Editing a nanobody against an Mrr-like N-terminal domain

The starting design was a nanobody (VHH) of 126 residues, and the modelling could not say with any assurance how it sat on its target, a restriction system protein Mrr-like N-terminal domain-containing protein from Candidatus Muproteobacteria. The target sequence may be just one domain of that protein. All structures and binding effects described here came from computation, and none was measured.

Target: MNERRFVKQYAKSLSGGPKKFVAILAYLAKGDTSKEVSLNEIEQLWNRTSSKALLGMKFNRFFPTTAKEHGWVNSRKRGLYSLDRSWKDIFSND

Starting design: EVQLVESGGGLVQPGGSLRLSCAASGRTFDLVNMAWFRQAPGQEREFVAGIALFINLTLYADSVRGRFTNSRDNSKNTLYLQMNSLRAEDTAVYYCAAAENYSRKKQYSPSGYDYWGQGTLVTVSS

Here is the predicted structure of the unmutated complex.
């Protein structure tokens, strides 16, 4: 599945940038909680898919911070993110 | 057009196990979500387990969490439901369903799915 179709199907309907950040990370990591993904790669994908028909918002530097605060993602090294095992909670309840 | 064929139902004692299979055929390229639903006599169809095919996101109804496991084979066109520690309340016709569009709001509802199998009966009885 290409990134535009993924964003349309899974990320567009999420409430807020932090959940959308987690979804982009999940796409790039292919759901593997042991895989680390660079913030730069996440941001590049975000920028390619930020249009109103897709993500519908610009990337904000606080989205990764907020996602960490919710416990959906981890960052052991500066600029690298991985999915926490709880990351799927972004798709429940709203 | 997509065809879904379930198999693996049968009679089993409480505490037993079964593995259901759902074979998808036809224009399966556009499928993004698959799920198992079940329907007991006099009840509406209820969600059992689902999978978002491209991120391998698995979801379970609370009543089956820890007992049932969704999985796929390498072909990605066959969905399995491993059912362990079966109980009398698991008795139902089990349906496979598939969708071309993911809907977070409708993924737990029959209305979120475009294609349905004929069902396979699971009976849990002493």
């Amino acid at each position: 599945m290409n990134e535009r179709r993924f964003v349309k199907q899974y990320a567009k309907s999420l409430s807020g940038g932090p959940k959308k950040f987690v979804a982009i990370l999940a796409y790039l990591a292919k759901g593997d909680t042991s895989k680390e993904v660079s913030l730069n790669e996440i941001e590049q994908l975000w920028n390619r898919t930020s249009s109103k028909a897709l993500l519908g918002m610009k990337f904000n530097r606080f989205f990764p911070t907020t996602a960490k605060e919710h416990g959906w993602v981890n960052s052991r090294k500066r600029g690298l993110y991985s999915l926490d095992r709880s990351w799927k909670d972004i798709f429940s309840n709203d | 057009e997509v065809q879904l064929v379930e198999s693996g139902g049968g009679l089993v004692q409480p505490g037993g196990s079964l593995r259901l299979s759902c074979a998808a055929s036809g224009r399966t390229f556009d499928l993004v979500n698959m799920a198992w639903f079940r329907q007991a006599p006099g009840q509406e169809r209820e969600f059992v387990a689902g999978i978002a095919l491209f991120i391998n996101l698995t979801l379970y109804a609370d009543s089956v969490r820890g007992r049932f496991t969704n999985s796929r084979d390498n072909s990605k066109n066959t969905l399995y439901l491993q059912m362990n520690s079966l109980r009398a309340e698991d008795t139902a016709v089990y349906y496979c369903a598939a969708a071309e569009n993911y809907s977070r709001k409708k993924q737990y509802s029959p209305s979120g799915y475009d294609y349905w199998g004929q069902g396979t009966l699971v009976t849990v009885s002493s």

Residues are numbered sequentially along each chain, with no antibody numbering scheme. Every edit was in the binder, and each mutant was made from, and compared with, the best design so far.

The first mutant was F54M/R104P, and the prediction was that binding went up. The binder now had a well-defined position, with Met54 of CDR2 against the target's Asn2, Phe6 and Tyr10, and Pro104 of CDR3 just grazing the target's Ser13. Flexible methionine may fit this helical surface more easily than a rigid ring, and proline may steady its loop, but this mutant could not separate the two effects. Both edits were kept.

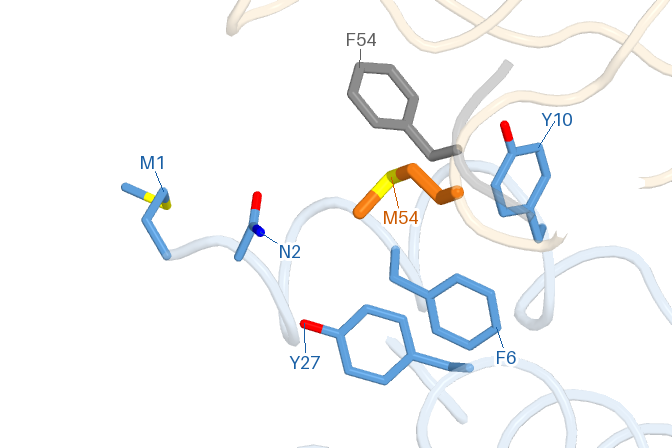
F54M beside the target's Asn2, Phe6, Tyr10 and Tyr27, with the old side chain gray, the new one orange and target residues blue. Here and below, any dashes link polar atoms that lie close in one sampled model; the text goes by what most predictions agree on, which may be fewer bonds.

Predicted binding after I55Y/N101L was far worse than that of the best design so far. The binder's Ile55 had nestled among the target's Phe6, Ala26, Trp87 and Phe91, while its Asn101 had hydrogen-bonded to the target's Gln9. The mutant could not be placed reliably. Tyrosine may have been too bulky for that hydrophobic patch, though either edit could have been responsible.

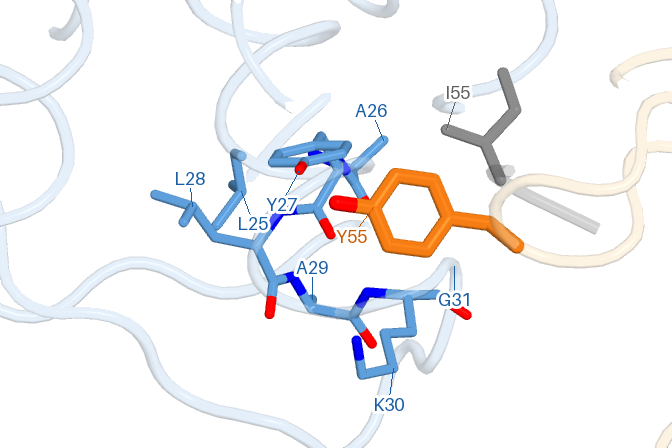
I55Y, overlaid on the earlier design's pose, near target residues Ala26, Tyr27, Lys30 and Gly31.

Binding-wise, the Y102R mutant was computed to be about unchanged. Like the tyrosine, the binder's Arg102 lay against the target's Gln9 and Tyr10 and bonded to Gln9 through its backbone. It also reached the target's Phe91 and formed a salt bridge with Asp94, and the binder's Asn33 gained a hydrogen bond to the target's Tyr10. Exposed salt bridges often return little, because both charges are already well served by water. Tyr102 stayed.

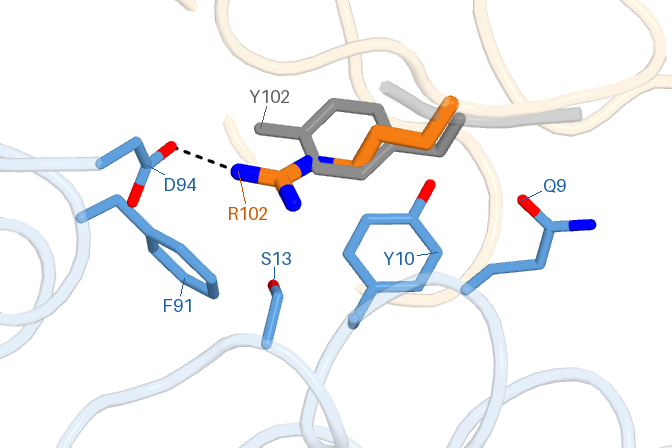
Y102R with the target's Gln9, Tyr10, Phe91 and Asp94.

In the model, I55F/N56S rendered the binder less sticky toward the target, and its placement became uncertain. The edits replaced both Ile55, in its hydrophobic patch, and the neighboring Asn56, which had hydrogen-bonded to the backbone of the target's Lys30. A flat ring may fit poorly where a branched chain had sat, and serine may be too short to make the bond. The edits were dropped.

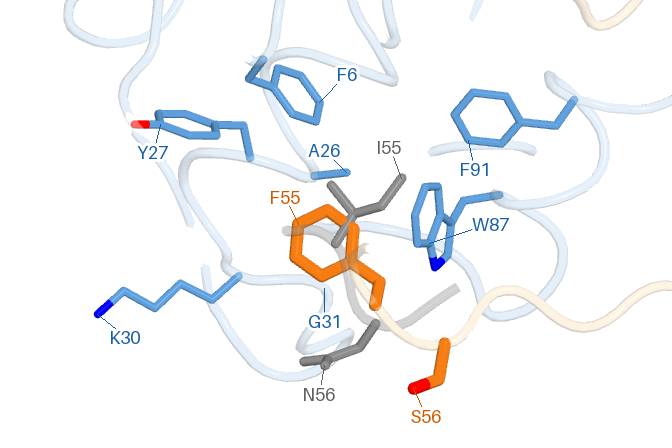
I55F/N56S among target residues Phe6, Ala26, Lys30, Trp87 and Phe91.

Expected binding strength for F29L/L57Q was far lower than for the best design so far, and no dependable pose emerged. The binder's Phe29, in CDR1, had made no consistent contact, whereas its Leu57 had rested on the target's Lys88 and Phe91. Suspicion therefore fell on the polar glutamine, a poor partner for an aromatic ring and the carbon stem of a lysine, although the edits were not tested apart.

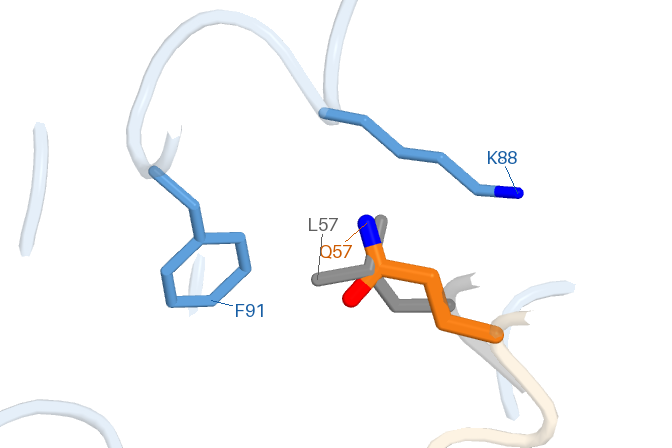
L57Q next to the target's Lys88 and Phe91.

For I55F/Y102G, the prediction was that binding went down. The modelling again failed to settle on an arrangement. Phenylalanine once more displaced the binder's Ile55, and glycine removed the ring of its Tyr102 from the target's Gln9 and Tyr10. Glycine also loosens a backbone, and this stretch had been hydrogen-bonding to Gln9, so either edit offered a plausible cause.

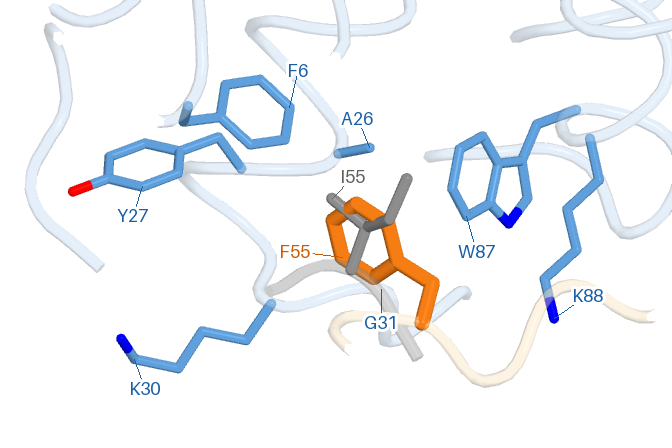
I55F with target residues Phe6, Ala26, Tyr27 and Trp87.

Modelled binding after I55S was far worse than that of the best design so far. This edit isolated position 55, and it was enough to leave the binder without a defined seat. Small, polar serine presumably could not fill the space among the target's Phe6, Ala26, Trp87 and Phe91. Together with the aromatic substitutions, this suggested a need for both hydrophobicity and a particular shape.

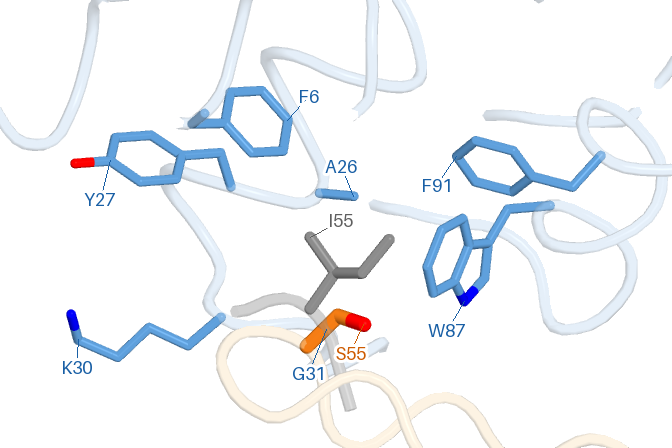
I55S, overlaid on the earlier design's pose, near the target's Phe6, Ala26, Trp87 and Phe91.

The T58I mutant was predicted to be improved in binding. The binder's Thr58 had only brushed the target's Lys88, but Ile58 hydrogen-bonded to it through its backbone, and the binder's Ile55 now reached the target's Tyr10 as well. Since neither new contact used the new side chain, the benefit may have come from a small shift in how CDR2 sat. The edit was carried forward.

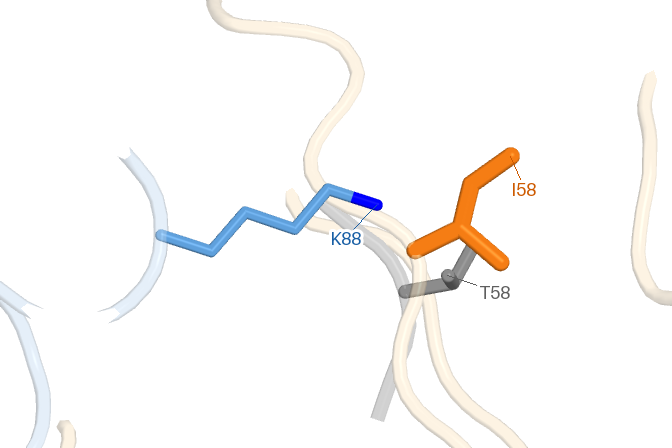
T58I beside the target's Lys88.

L53Y, by computation, made the binder far less sticky toward the target. The binder's Leu53 had contributed a backbone hydrogen bond to the target's Tyr10, and with tyrosine there the complex had no reliable geometry. Tyrosine offers the same backbone atoms, so the larger side chain may have disturbed the shape or seating of the loop.

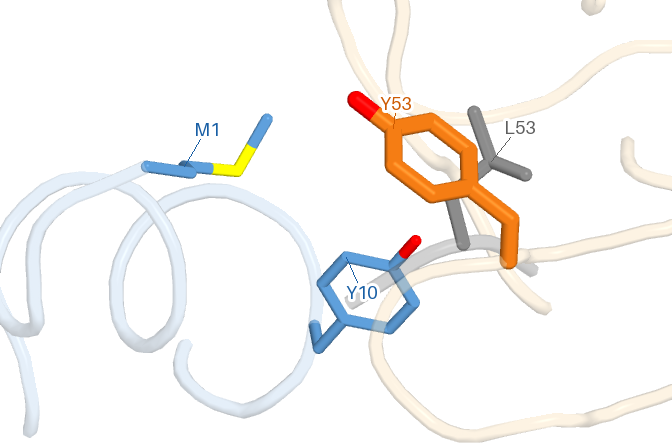
L53Y near target residues Met1 and Tyr10.

Binding strength for L53T/Y102H was predicted to be lower than for the best design so far. The binder's Thr53 made only glancing contact with the target's Tyr10, without the backbone bond that Leu53 had made. Its His102 kept the backbone bond to the target's Gln9 and lay against Gln9 and Tyr10, but missed Phe91, which Tyr102 had by then been touching. A new hydrogen bond from the binder's Asn33 to Tyr10 evidently did not compensate, and the loss could not be assigned to one edit.

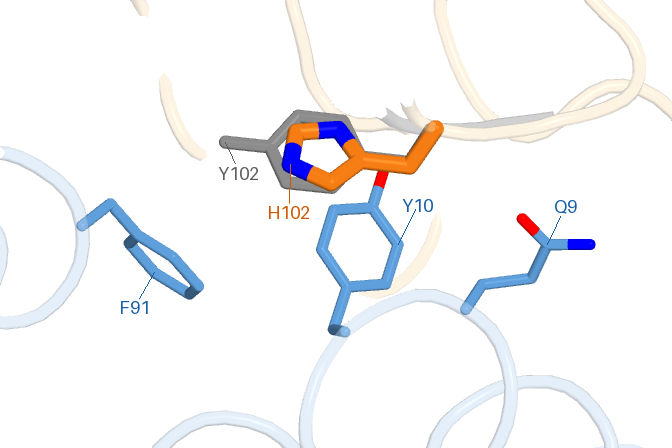
Y102H with the target's Gln9, Tyr10 and Phe91.

The computed call for N101K was that binding went up. The binder's Asn101 had hydrogen-bonded to the target's Gln9, whereas Lys101 hardly met it. The contacts did not explain the gain, but they did indicate that this hydrogen bond was dispensable. The mutant became the best design so far.

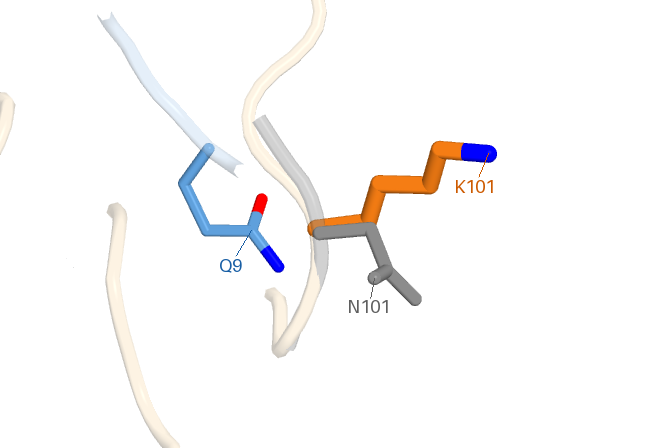
N101K beside the target's Gln9.

After P104R, binding was expected to be worse than that of the best design so far. This restored the binder's original arginine, which leaned more fully on the target's Phe91 than proline had. Meanwhile a backbone hydrogen bond to the target's Arg5 passed from the binder's Phe29 to its Asp30. Fuller contact had not helped, which suggested that proline's value lay in restraining CDR3. Pro104 was retained.

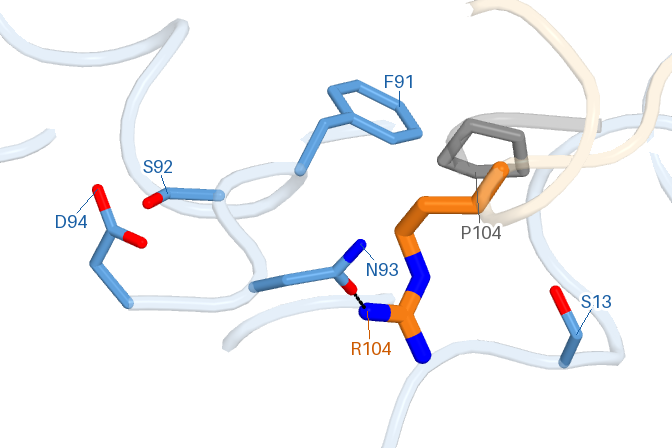
P104R near target residues Ser13, Phe91 and Asp94.

Binding-wise, the A52G mutant was modelled as impaired. The binder's Ala52 had pressed against the target's Tyr10, and glycine, lacking the methyl group, scarcely reached it. The binder's backbone hydrogen bonds were also reshuffled: the one to the target's Tyr10 moved from Met54 to Leu53, the one to the target's Arg5 moved from Phe29 to Asp30, and Glu100 lost its bond to the target's Gln9. The methyl probably helped hold the binder in register.

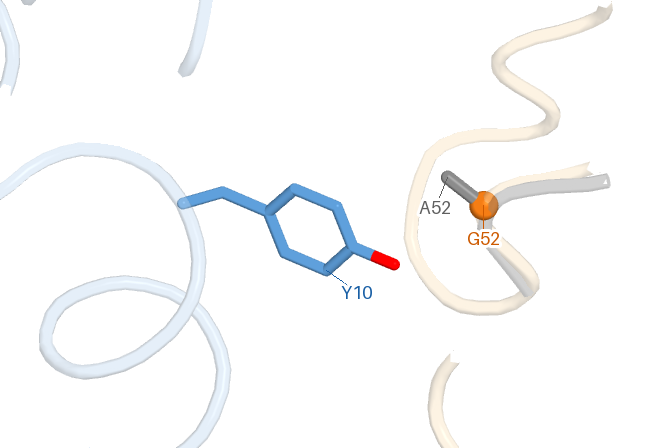
A52G against the target's Tyr10.

In the prediction, L57P left the binder far less sticky toward the target, with no trustworthy pose. The binder's Leu57 had been covering the target's Trp87, Lys88 and Phe91. Proline is nonpolar too, but it has less reach, restricts the backbone and lacks an amide hydrogen, so it probably could not reproduce leucine's fit.

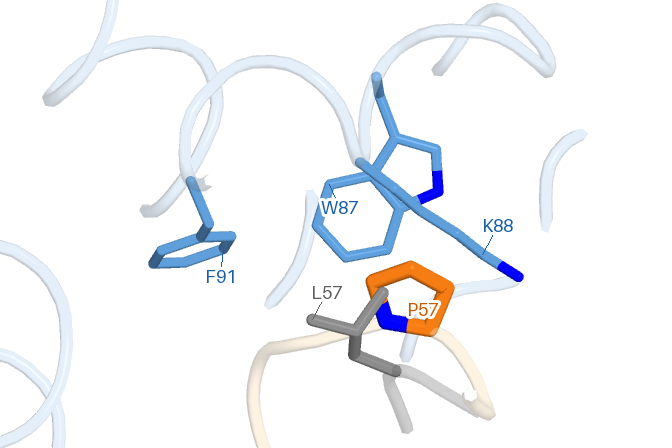
L57P, overlaid on the earlier design's pose, with target residues Trp87, Lys88 and Phe91.

Computed binding strength for L31I seemed about level with that of the best design so far. Either side chain at this CDR1 position only skimmed the target's Arg5. Elsewhere the binder's Asn56 gained a hydrogen bond to the backbone of the target's Lys30, its Met54 lost the backbone bond to the target's Tyr10, and its Arg65 came near the like-charged Lys88 of the target. A conservative swap at the rim apparently mattered little, and Leu31 stayed.

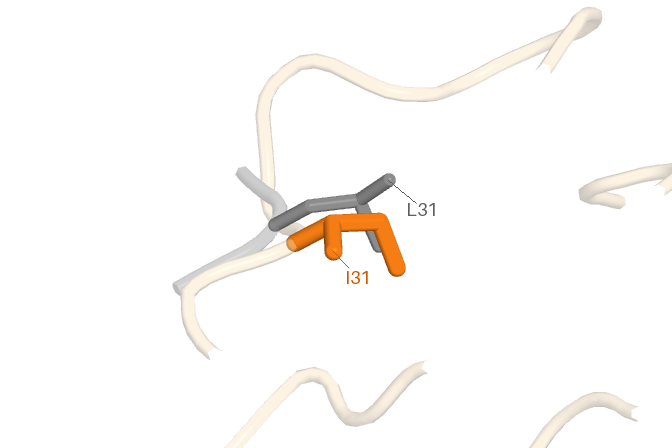
L31I, with no target residue close enough to be drawn.

With F29D/V32Y, predicted binding went up. The binder's Asp29 kept the backbone hydrogen bond that Phe29 had made to the target's Arg5. Its Tyr32 preserved valine's contacts with the target's Gln9 and Tyr10, including a backbone bond to Tyr10, and added both packing and a hydrogen bond to Arg5. The binder's Glu100 lost its backbone bond to Gln9. Tyrosine's reach and hydroxyl plausibly helped, as might a negative charge near Arg5, but neither edit was tested alone. Both were carried forward.

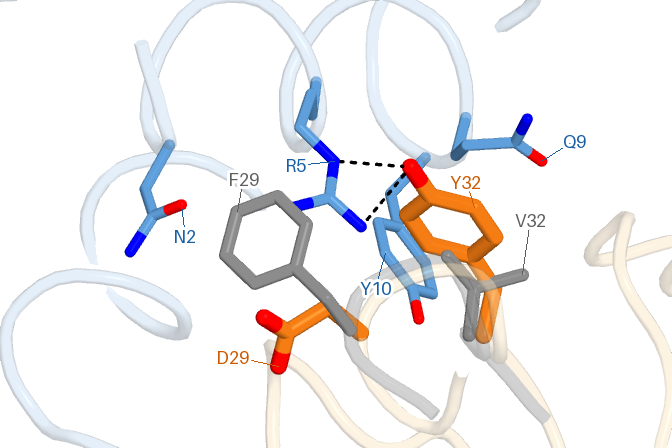
F29D/V32Y with the target's Arg5, Gln9 and Tyr10.

Binding after L57K was predicted to be far worse than that of the best design so far. The binder's Leu57 had lain across the target's Trp87, Lys88 and Phe91, and the mutant found no convincing position. Lysine would bring a positive charge onto a largely hydrophobic surface, next to another lysine. Glutamine and proline had fared badly here too, so the common problem was probably the loss of leucine's nonpolar fit.

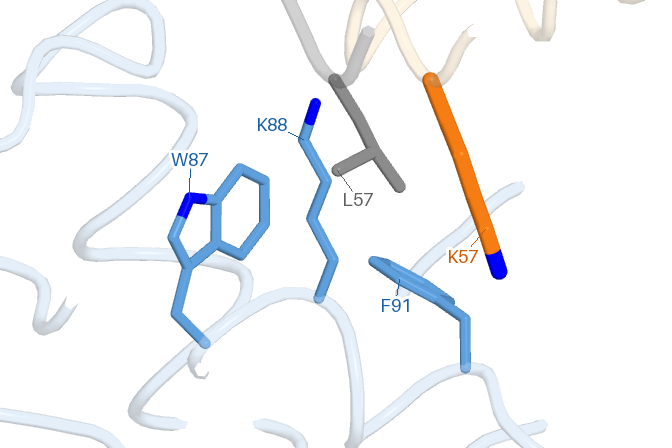
L57K beside target residues Trp87, Lys88 and Phe91.

The M54F/P104I mutant was computed to be severely impaired in binding. The binder's Met54 had fitted against the target's Asn2, Phe6, Tyr10 and Tyr27, with a backbone bond to Tyr10, and its Pro104 had rested on the target's Phe91. Without them the pose was undetermined, as it had been in the starting design, which also had Phe54 and lacked the proline. That agreed with a preference for methionine, without isolating it.

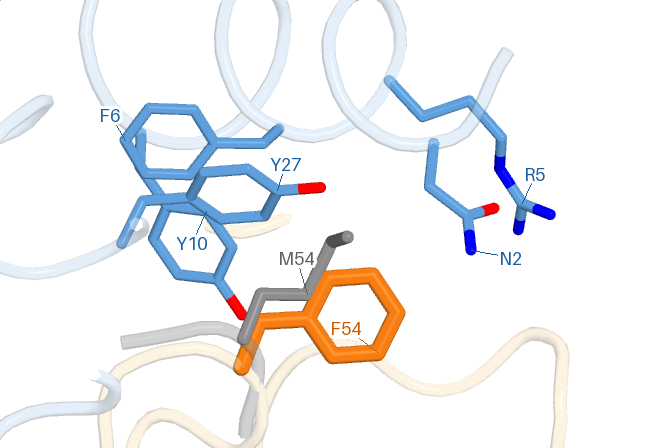
M54F among the target's Asn2, Phe6, Tyr10 and Tyr27.

In the model, L53S made the binder far less sticky toward the target. The binder's Leu53 was by then only lightly in contact with the target's Tyr10, yet serine left the pose unresolved, so direct contacts did not account for the loss. With the larger tyrosine and the smaller serine both disfavored, and threonine part of a losing pair, leucine may have been supporting the shape of CDR2.

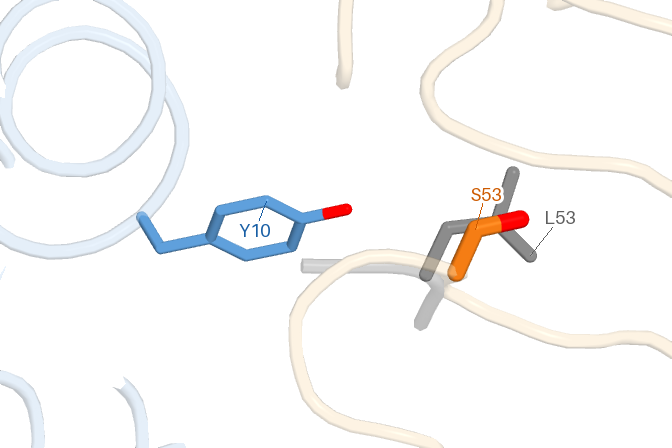
L53S near the target's Tyr10.

The best design overall was the one that emerged from the F29D/V32Y mutant, carrying F29D/V32Y/F54M/T58I/N101K/R104P relative to the start. It was predicted to bind far better than the starting design, and its interface was modelled with confidence.

Final design: EVQLVESGGGLVQPGGSLRLSCAASGRTDDLYNMAWFRQAPGQEREFVAGIALMINLILYADSVRGRFTNSRDNSKNTLYLQMNSLRAEDTAVYYCAAAEKYSPKKQYSPSGYDYWGQGTLVTVSS

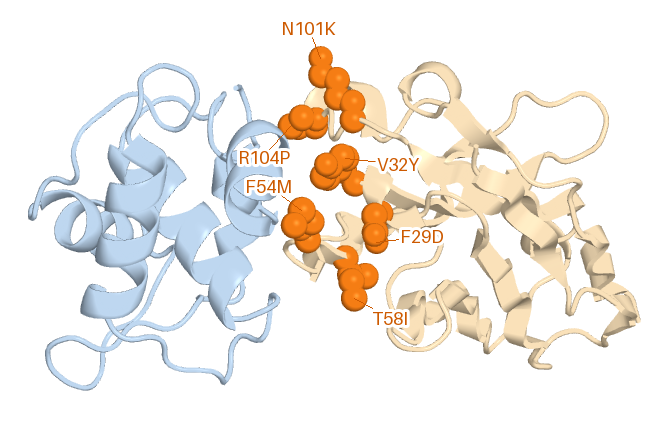
The whole final complex, with the target pale blue, the binder pale orange and side chains that differ from the start as orange spheres.

For this target, the predictions favor a hydrophobic CDR2 set against a largely helical surface rich in aromatic residues. The binder's position 55 calls for a branched aliphatic chain, with isoleucine sitting among the target's Phe6, Tyr10, Ala26, Tyr27, Trp87 and Phe91 and bonding backbone to backbone with Gly31. Position 57 favors leucine over the target's Trp87, Lys88 and Phe91, and position 54 appears to suit flexible methionine against its Asn2, Phe6, Tyr10 and Tyr27. The binder's Ala52 supplies a methyl to the target's Tyr10, Asn56 a polar link to the backbone of the target's Lys30, and Leu59 a contact with the target's Lys88. Leu53 and Ile58 are favored as well, perhaps for their effect on the loop.

Around this core, the predictions favor the binder's Asp29 and Tyr32, as a pair, facing the target's Arg5, with the tyrosine extending along Gln9 and Tyr10. In CDR3 they favor lysine at 101, proline at 104 and a large side chain at 102, tyrosine or arginine, that reaches the target's Tyr10 and Phe91 while its backbone bonds to Gln9. The binder's Lys105 rests on the target's Asp94. The changes to avoid are serine and probably aromatic rings at 55, lysine, proline and probably glutamine at 57, glycine at 52, tyrosine or serine at 53, and arginine at 104. Added contacts alone, even a salt bridge, did not reliably improve predicted binding.